The target was N(4)-acetylcytidine amidohydrolase from Vibrio atlanticus.

Target sequence: MTAPTTMTFFERFETDILSGKKTITIRDESERNYQPGSVVEVSTLEQGRVFCNLKIISVEPILFYDLGEFHAQQENMTLDVLKDVIQDIYPGISQLYVVSYELV

Starting nanobody, numbered sequentially rather than by an antibody scheme: DVQLVESGGGLVQPGGSLRLSCVASGFKFRISEMGWVRQAPGKGLEWVSDIDLNGNTYYADSVKGRFAISRDNAKNTLYLQMNRLKPEDTAVYYCARHSYLGGRNRESAFEIAGQGTQVTVSS

Backbone model:
Amino acid sequence: MTAPTTMTFFERFETDILSGKKTITIRDESERNYQPGSVVEVSTLEQGRVFCNLKIISVEPILFYDLGEFHAQQENMTLDVLKDVIQDIYPGISQLYVVSYELV
Amino acid sequence: DVQLVESGGGLVQPGGSLRLSCVASGFKFRISEMGWVRQAPGKGLEWVSDIDLNGNTYYADSVKGRFAISRDNAKNTLYLQMNRLKPEDTAVYYCARHSYLGGRNRESAFEIAGQGTQVTVSS
Repeated sequence: MTAPTTMTFFERFETDILSGKKTITIRDESERNYQPGSVVEVSTLEQGRVFCNLKIISVEPILFYDLGEFHAQQENMTLDVLKDVIQDIYPGISQLYVVSYELV
Repeated sequence: DVQLVESGGGLVQPGGSLRLSCVASGFKFRISEMGWVRQAPGKGLEWVSDIDLNGNTYYADSVKGRFAISRDNAKNTLYLQMNRLKPEDTAVYYCARHSYLGGRNRESAFEIAGQGTQVTVSS
């Protein structure tokens, strides 16, 4: 119930987050409880290295079928590939959450 | 079912080299981010290296400059070239597929399906 105060990303996203190119992350329902307005400490998933802080702007549900070119660009892949990856790893997932943020 | 079959481990003296292989099946290897993790005796899993679907590579500080990850998508095979091996590199090495949506936690982020391959660095 308590909103998280931390967030992890794969290391490959660090540069894009720090440059401002990546302003959203797509998560499943287990991570839907980020609180807009809060600041989270961000670390790499692989090693736990803290590299920035982000202010959460919004958490918006999105259907898998409504993923579009913006989401694909944010993940550095084509839309077809993004959808393939998500379904290959999470077969049958239908609802996702777009967490928007900004560097602080 | 995801299957990952690691090979190429062995006993090697400090300063030596080994090349690990991981043959993958049961998923779309070409579009998967893949990596190596290792587990030393009595320790938790330690991340070693990743390679993404575009071929970009990432390394833990402890192995940077000594290890080189690569992939051959035509053979569904992931490789780890390990040079200048040290006793602290002794571990079971597992190949892993990354869960894509980012991390709920570390344990769920690295999908391991194989037995791993033992690397022992000893004088």

The structures were computed, not measured, so take every effect on binding as a prediction.

## Step 1: Two phenylalanines

We begin with Y58F/L101F, which was predicted to be beneficial. Binder position 58 lay against target R12 with or without its hydroxyl. At 101, leucine had touched target I26, I86 and Y90. The ring gave up I86 and a backbone hydrogen bond to target R27, but added packing against R27, D28, I93 and L96. That broader fit plausibly helped, and both swaps entered the baseline, our running best design.

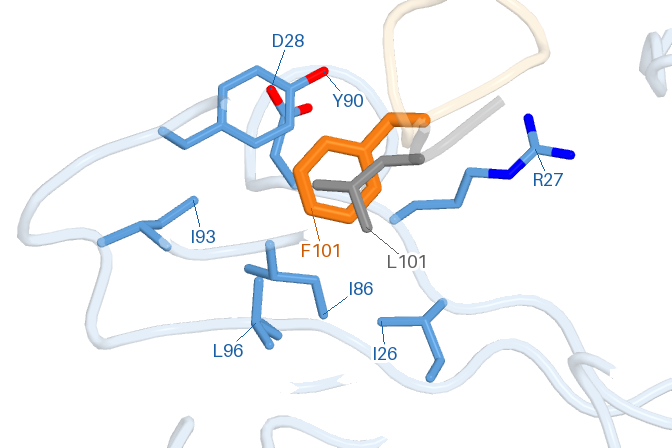
Binder L101F, old side chain gray and new orange, among blue target residues including I26, Y90, I93 and L96. Here and below, any dashes link polar atoms that lie close in one sampled model; only those that persist from model to model count as bonds in the text.

## Step 2: Positions 54, 58 and 101

N54G/F58Y/F101L was predicted to be deleterious. Binder N54 had only grazed target N76, so glycine sacrificed little contact. Leucine, however, fell short of target I93 and L96, and binder K28 lost its salt bridge to target D84. The baseline stood.

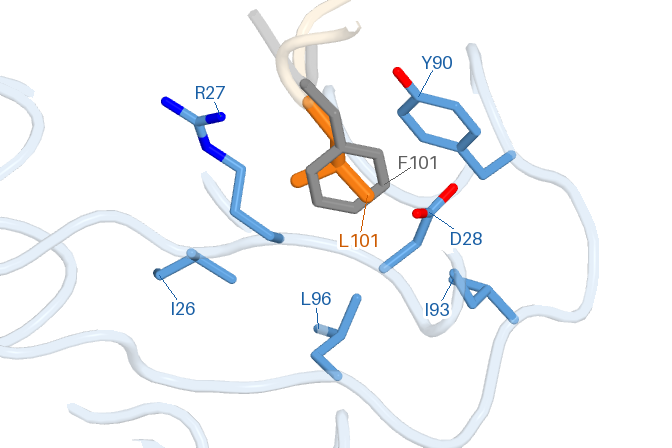
Binder F101L beside target I26, Y90, I93 and L96.

## Step 3: An aspartate at 101

Next came I31T/F101D/G103A, predicted to be severely damaging and not kept. No reliable pose emerged, so contacts could not explain it. One possibility was the cost of burying aspartate's charge among largely hydrophobic neighbors.

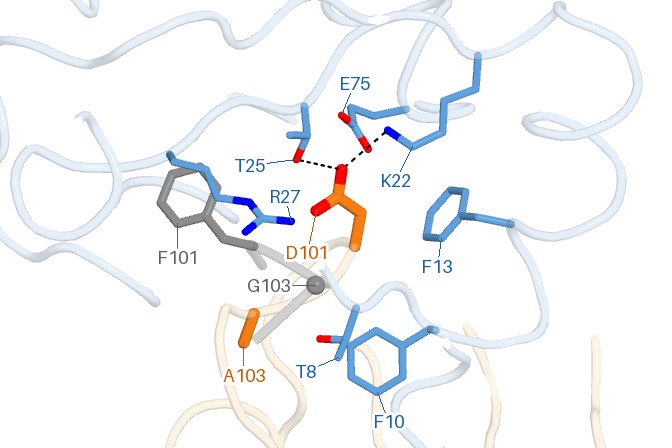
Binder F101D/G103A near target T8, F10 and R27, with the old binder laid onto the new pose.

## Step 4: An alanine at 104

For F58Y/F101L/R104A, the predicted effect was deleterious, and the baseline held. Binder R104 had made only glancing contacts, and alanine settled against target E31. Leucine again missed target I93 and L96, a likelier cause, though no swap was isolated.

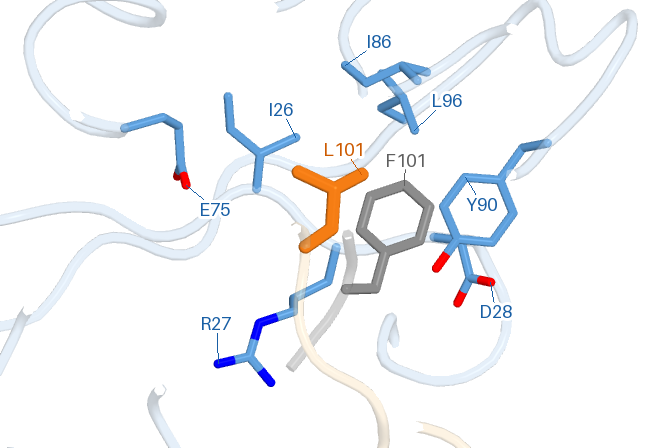
Binder F101L with target I26, I86, Y90 and L96.

## Step 5: Two asparagines

F27N/G103N was predicted to be strongly deleterious and was dropped. Binder F27 had just brushed target D88, while binder G103 had made a backbone hydrogen bond to target T8. The variant could not be placed with confidence, leaving altered loop shape as only a guess.

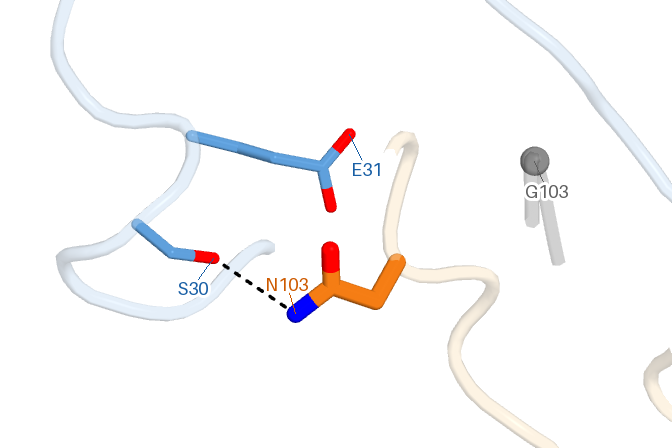
Binder G103N near target S30 and E31, with the old binder overlaid on the new pose.

## Step 6: Positions 58, 100 and 101

What about F58Y/Y100F/F101L? It was predicted to be damaging, so the baseline stayed. Without its hydroxyl, binder residue 100 lost a hydrogen bond to target E75, though the ring still rested on L82, V85 and I86. Leucine's shorter reach at 101 offered a competing explanation.

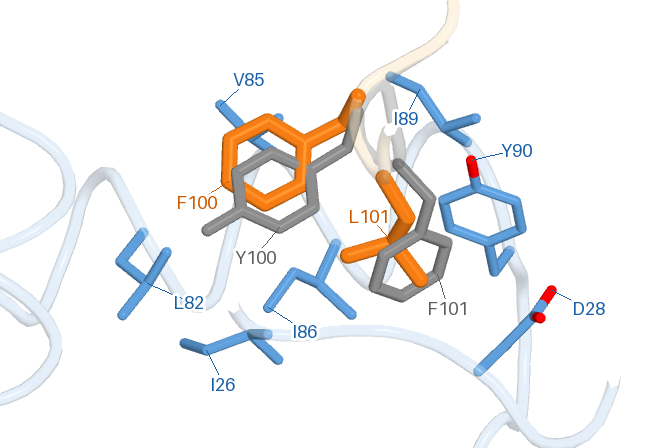
Binder Y100F/F101L among target I26, L82, V85, I86 and Y90.

## Step 7: Histidine, leucine and methionine

The swaps F58H/F101L/G102M were predicted to be highly damaging and went no further. Binder G102 had sat at the edge of contact with target F10. A long methionine might have crowded that spot, but the pose was too uncertain to tell.

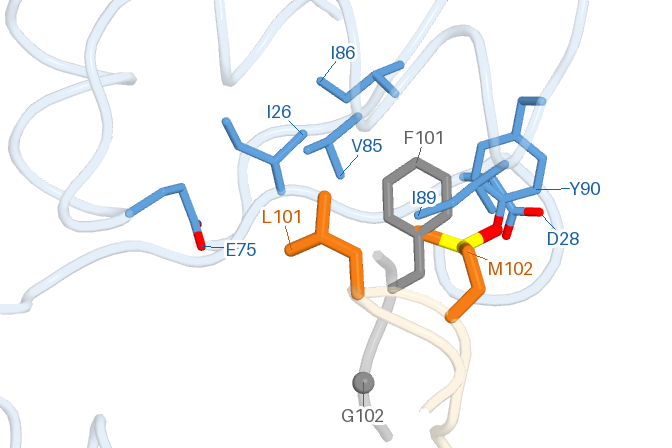
Binder F101L/G102M with target I26, D28, I86 and Y90.

## Step 8: Proline, serine and tyrosine

G102P/G103S/A109Y was predicted to be advantageous. Where glycine had contributed little contact, proline nestled against target T8, F9, F10, R27 and L45. It also took over the backbone hydrogen bond to T8 from binder position 103, whose new serine bonded to target E31. Tyrosine kept alanine's contacts with target F10 and L45 and added E46.

Proline restricts backbone motion, so it may have steadied the loop while filling space. The credit could not be divided, and all three swaps joined the baseline.

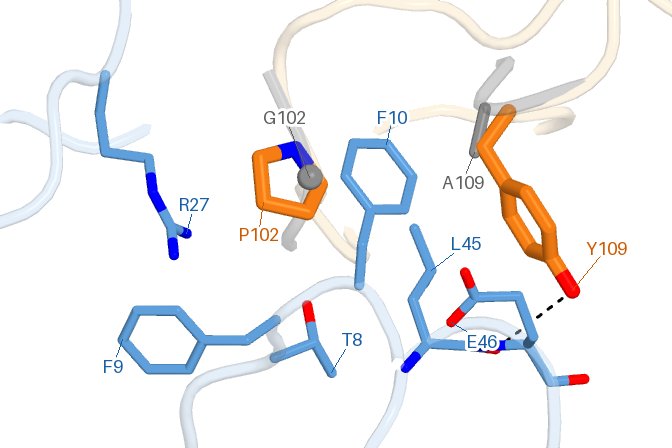
Binder G102P/A109Y against target T8, F9, F10, R27, L45 and E46.

## Step 9: A tryptophan and two acids

With E33W/P102D/Y109E, the effect was predicted to be severely deleterious, and nothing was carried forward. The swaps removed the binder's salt-bridge partner for target R12 and put acids at two positions that had covered target F10 and L45. Either could have hurt, but there was no trustworthy pose to check.

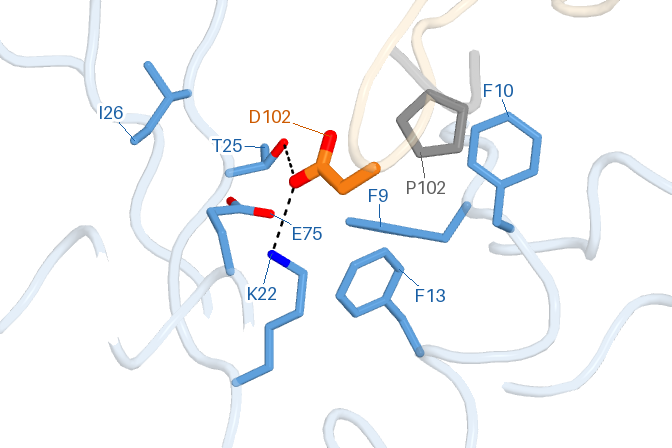
Binder P102D near target F9, F10 and I26, with the old binder superimposed on the new pose.

## Step 10: Positions 58 and 101

Then came F58Y/F101L, predicted to be neutral, which left the baseline in place. Leucine still lost contact with target R27, D28, I93 and L96. Notice that this exactly reversed step 1, yet at no clear cost. Perhaps the contacts acquired in step 8 had made the ring less necessary.

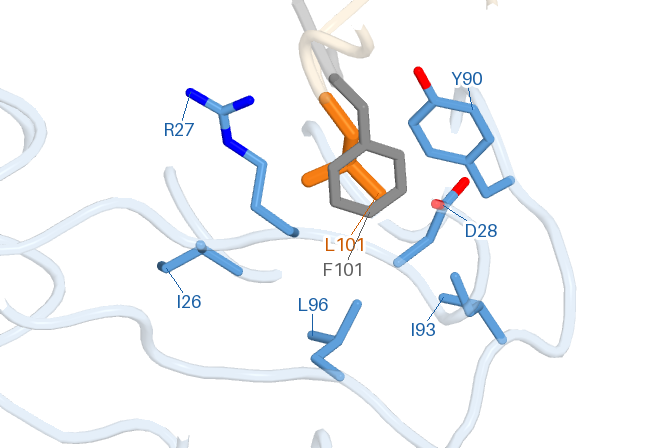
Binder F101L amid target I26, R27, D28, Y90, I93 and L96.

## Step 11: Positions 53, 56 and 100

L53I/N56K/Y100F was predicted to be beneficial and became the baseline. Binder residue 53 still touched target M77, and residue 56 had no stable partner before or after. Phenylalanine traded the hydrogen bond to target E75 for packing on E75 and V85. Farther along, binder R104 gained a hydrogen bond to target Y34, and binder R106 one to the backbone of target E46. The benefit may have been spread across these adjustments.

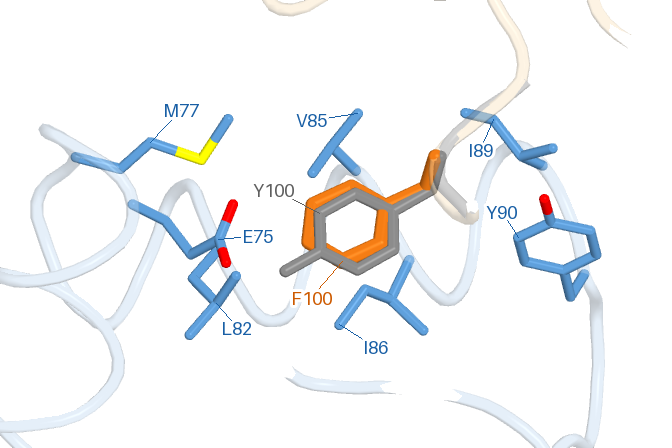
Binder Y100F beside target E75, L82, V85, I86 and Y90.

## Step 12: Glycine and serine

The pair P102G/R104S was predicted to be damaging and was set aside. Glycine made backbone hydrogen bonds to target T8 and R27 but lacked proline's packing on F9 and F10. Serine also bonded to target T8, while arginine's salt bridge to E31 and hydrogen bond to Y34 disappeared. The new bonds apparently could not repay those losses.

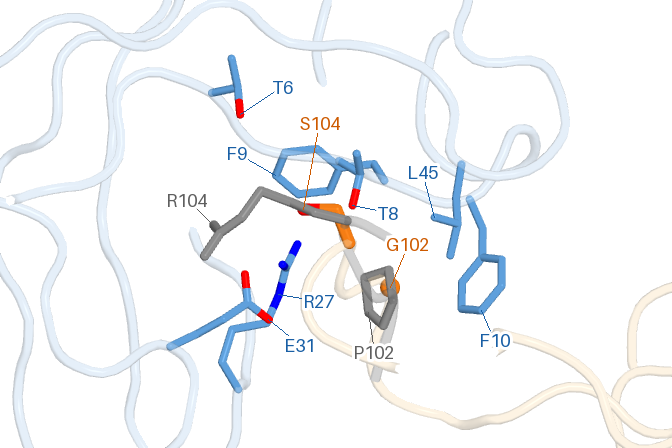
Binder P102G/R104S with target T8, F9, F10, R27 and E31.

## Step 13: Leucine and glycine

Together, F101L/P102G were predicted to be strongly deleterious, so the baseline remained. Leucine packed only against target I26 and Y90, and glycine scarcely met the target. Thinning two adjacent contacts probably left neither position able to cover for the other.

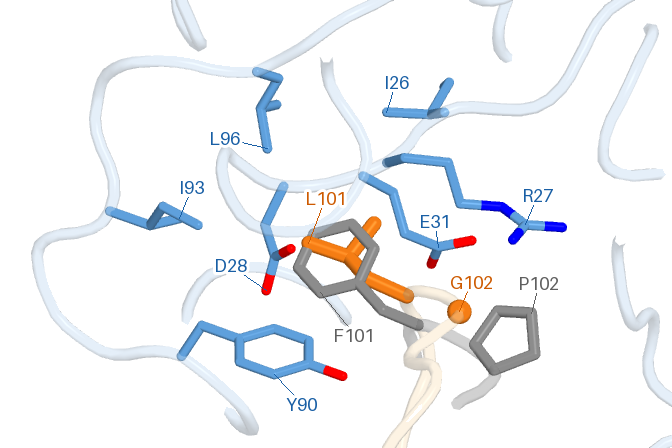
Binder F101L/P102G near target I26, R27, Y90, I93 and L96.

## Step 14: Leucine and lysine

F101L/R104K was predicted to be tolerated, without displacing the baseline. Leucine lost target I26, I93 and L96, and lysine leaned on target T8 in place of arginine's contacts with P4, E31 and Y34. Compare step 13: here binder P102 remained, suggesting that it cushioned such losses.

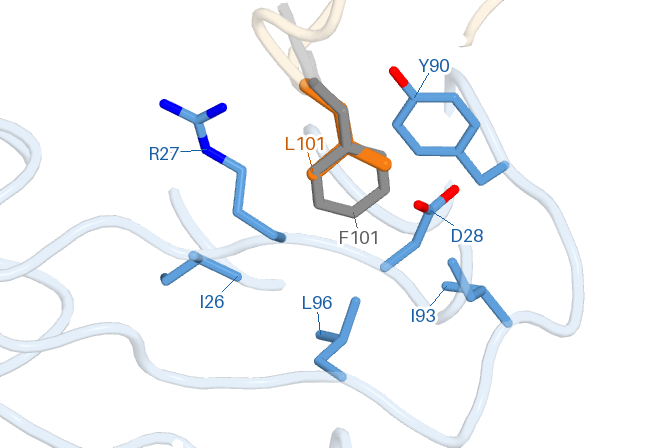
Binder F101L alongside target I26, R27, D28 and Y90.

## Step 15: Two tyrosines and an alanine

The prediction for F58Y/F100Y/Y109A was neutral, and the baseline was unchanged. Binder Y58 stayed on target R12, binder Y100 regained its hydrogen bond to target E75, and alanine kept only target L45. Either each swap mattered little, or their effects offset one another.

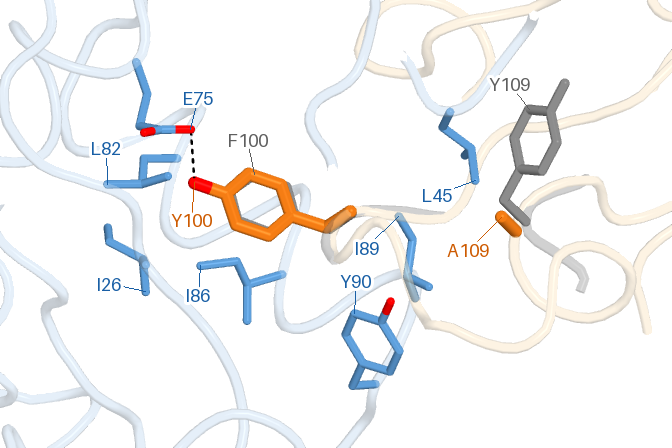
Binder F100Y/Y109A with target L45, E75, L82, I86 and Y90.

## What this target wanted

The best design came from step 11 and carried L53I/N56K/Y58F/Y100F/L101F/G102P/G103S/A109Y. Relative to the start, these swaps were predicted to be highly advantageous, with moderate confidence in the modeled interface.

Final sequence: DVQLVESGGGLVQPGGSLRLSCVASGFKFRISEMGWVRQAPGKGLEWVSDIDINGKTFYADSVKGRFAISRDNAKNTLYLQMNRLKPEDTAVYYCARHSFFPSRNRESYFEIAGQGTQVTVSS

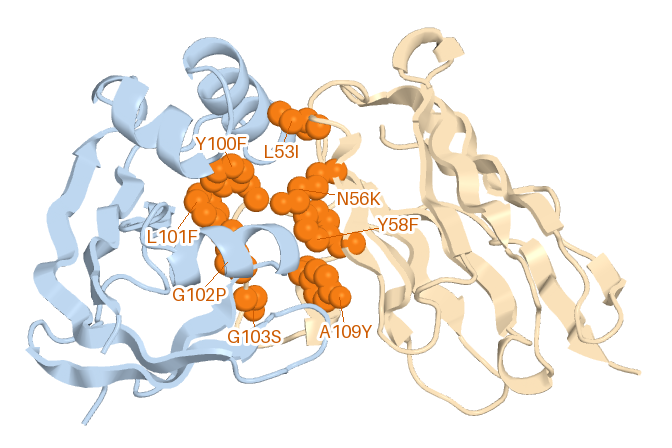
The whole final complex, target pale blue and binder pale orange, with side chains that differ from the start as orange spheres.

So what did the predictions favor? At the center was a hydrophobic stretch of the binder: an aromatic ring at 100 against target L82, V85 and I86, phenylalanine at 101 reaching target I93 and L96, and proline at 102 over target F9 and F10. Leucine matched phenylalanine at 101 only in designs containing that proline.

Around this core, the favored design paired binder K28, E33, R97 and R104 with the opposite charges of target D84, R12, D88 and E31, respectively, although lysine at 104 was tolerated. Binder positions 58 and 100 appeared to accept phenylalanine or tyrosine, and 109 tyrosine or alanine.

The predictions argued against shrinking binder positions 101 and 102 together. They also disfavored designs with acids at 101, 102 or 109, methionine at 102, or alanine or asparagine at 103, though each of those was seen only alongside other swaps.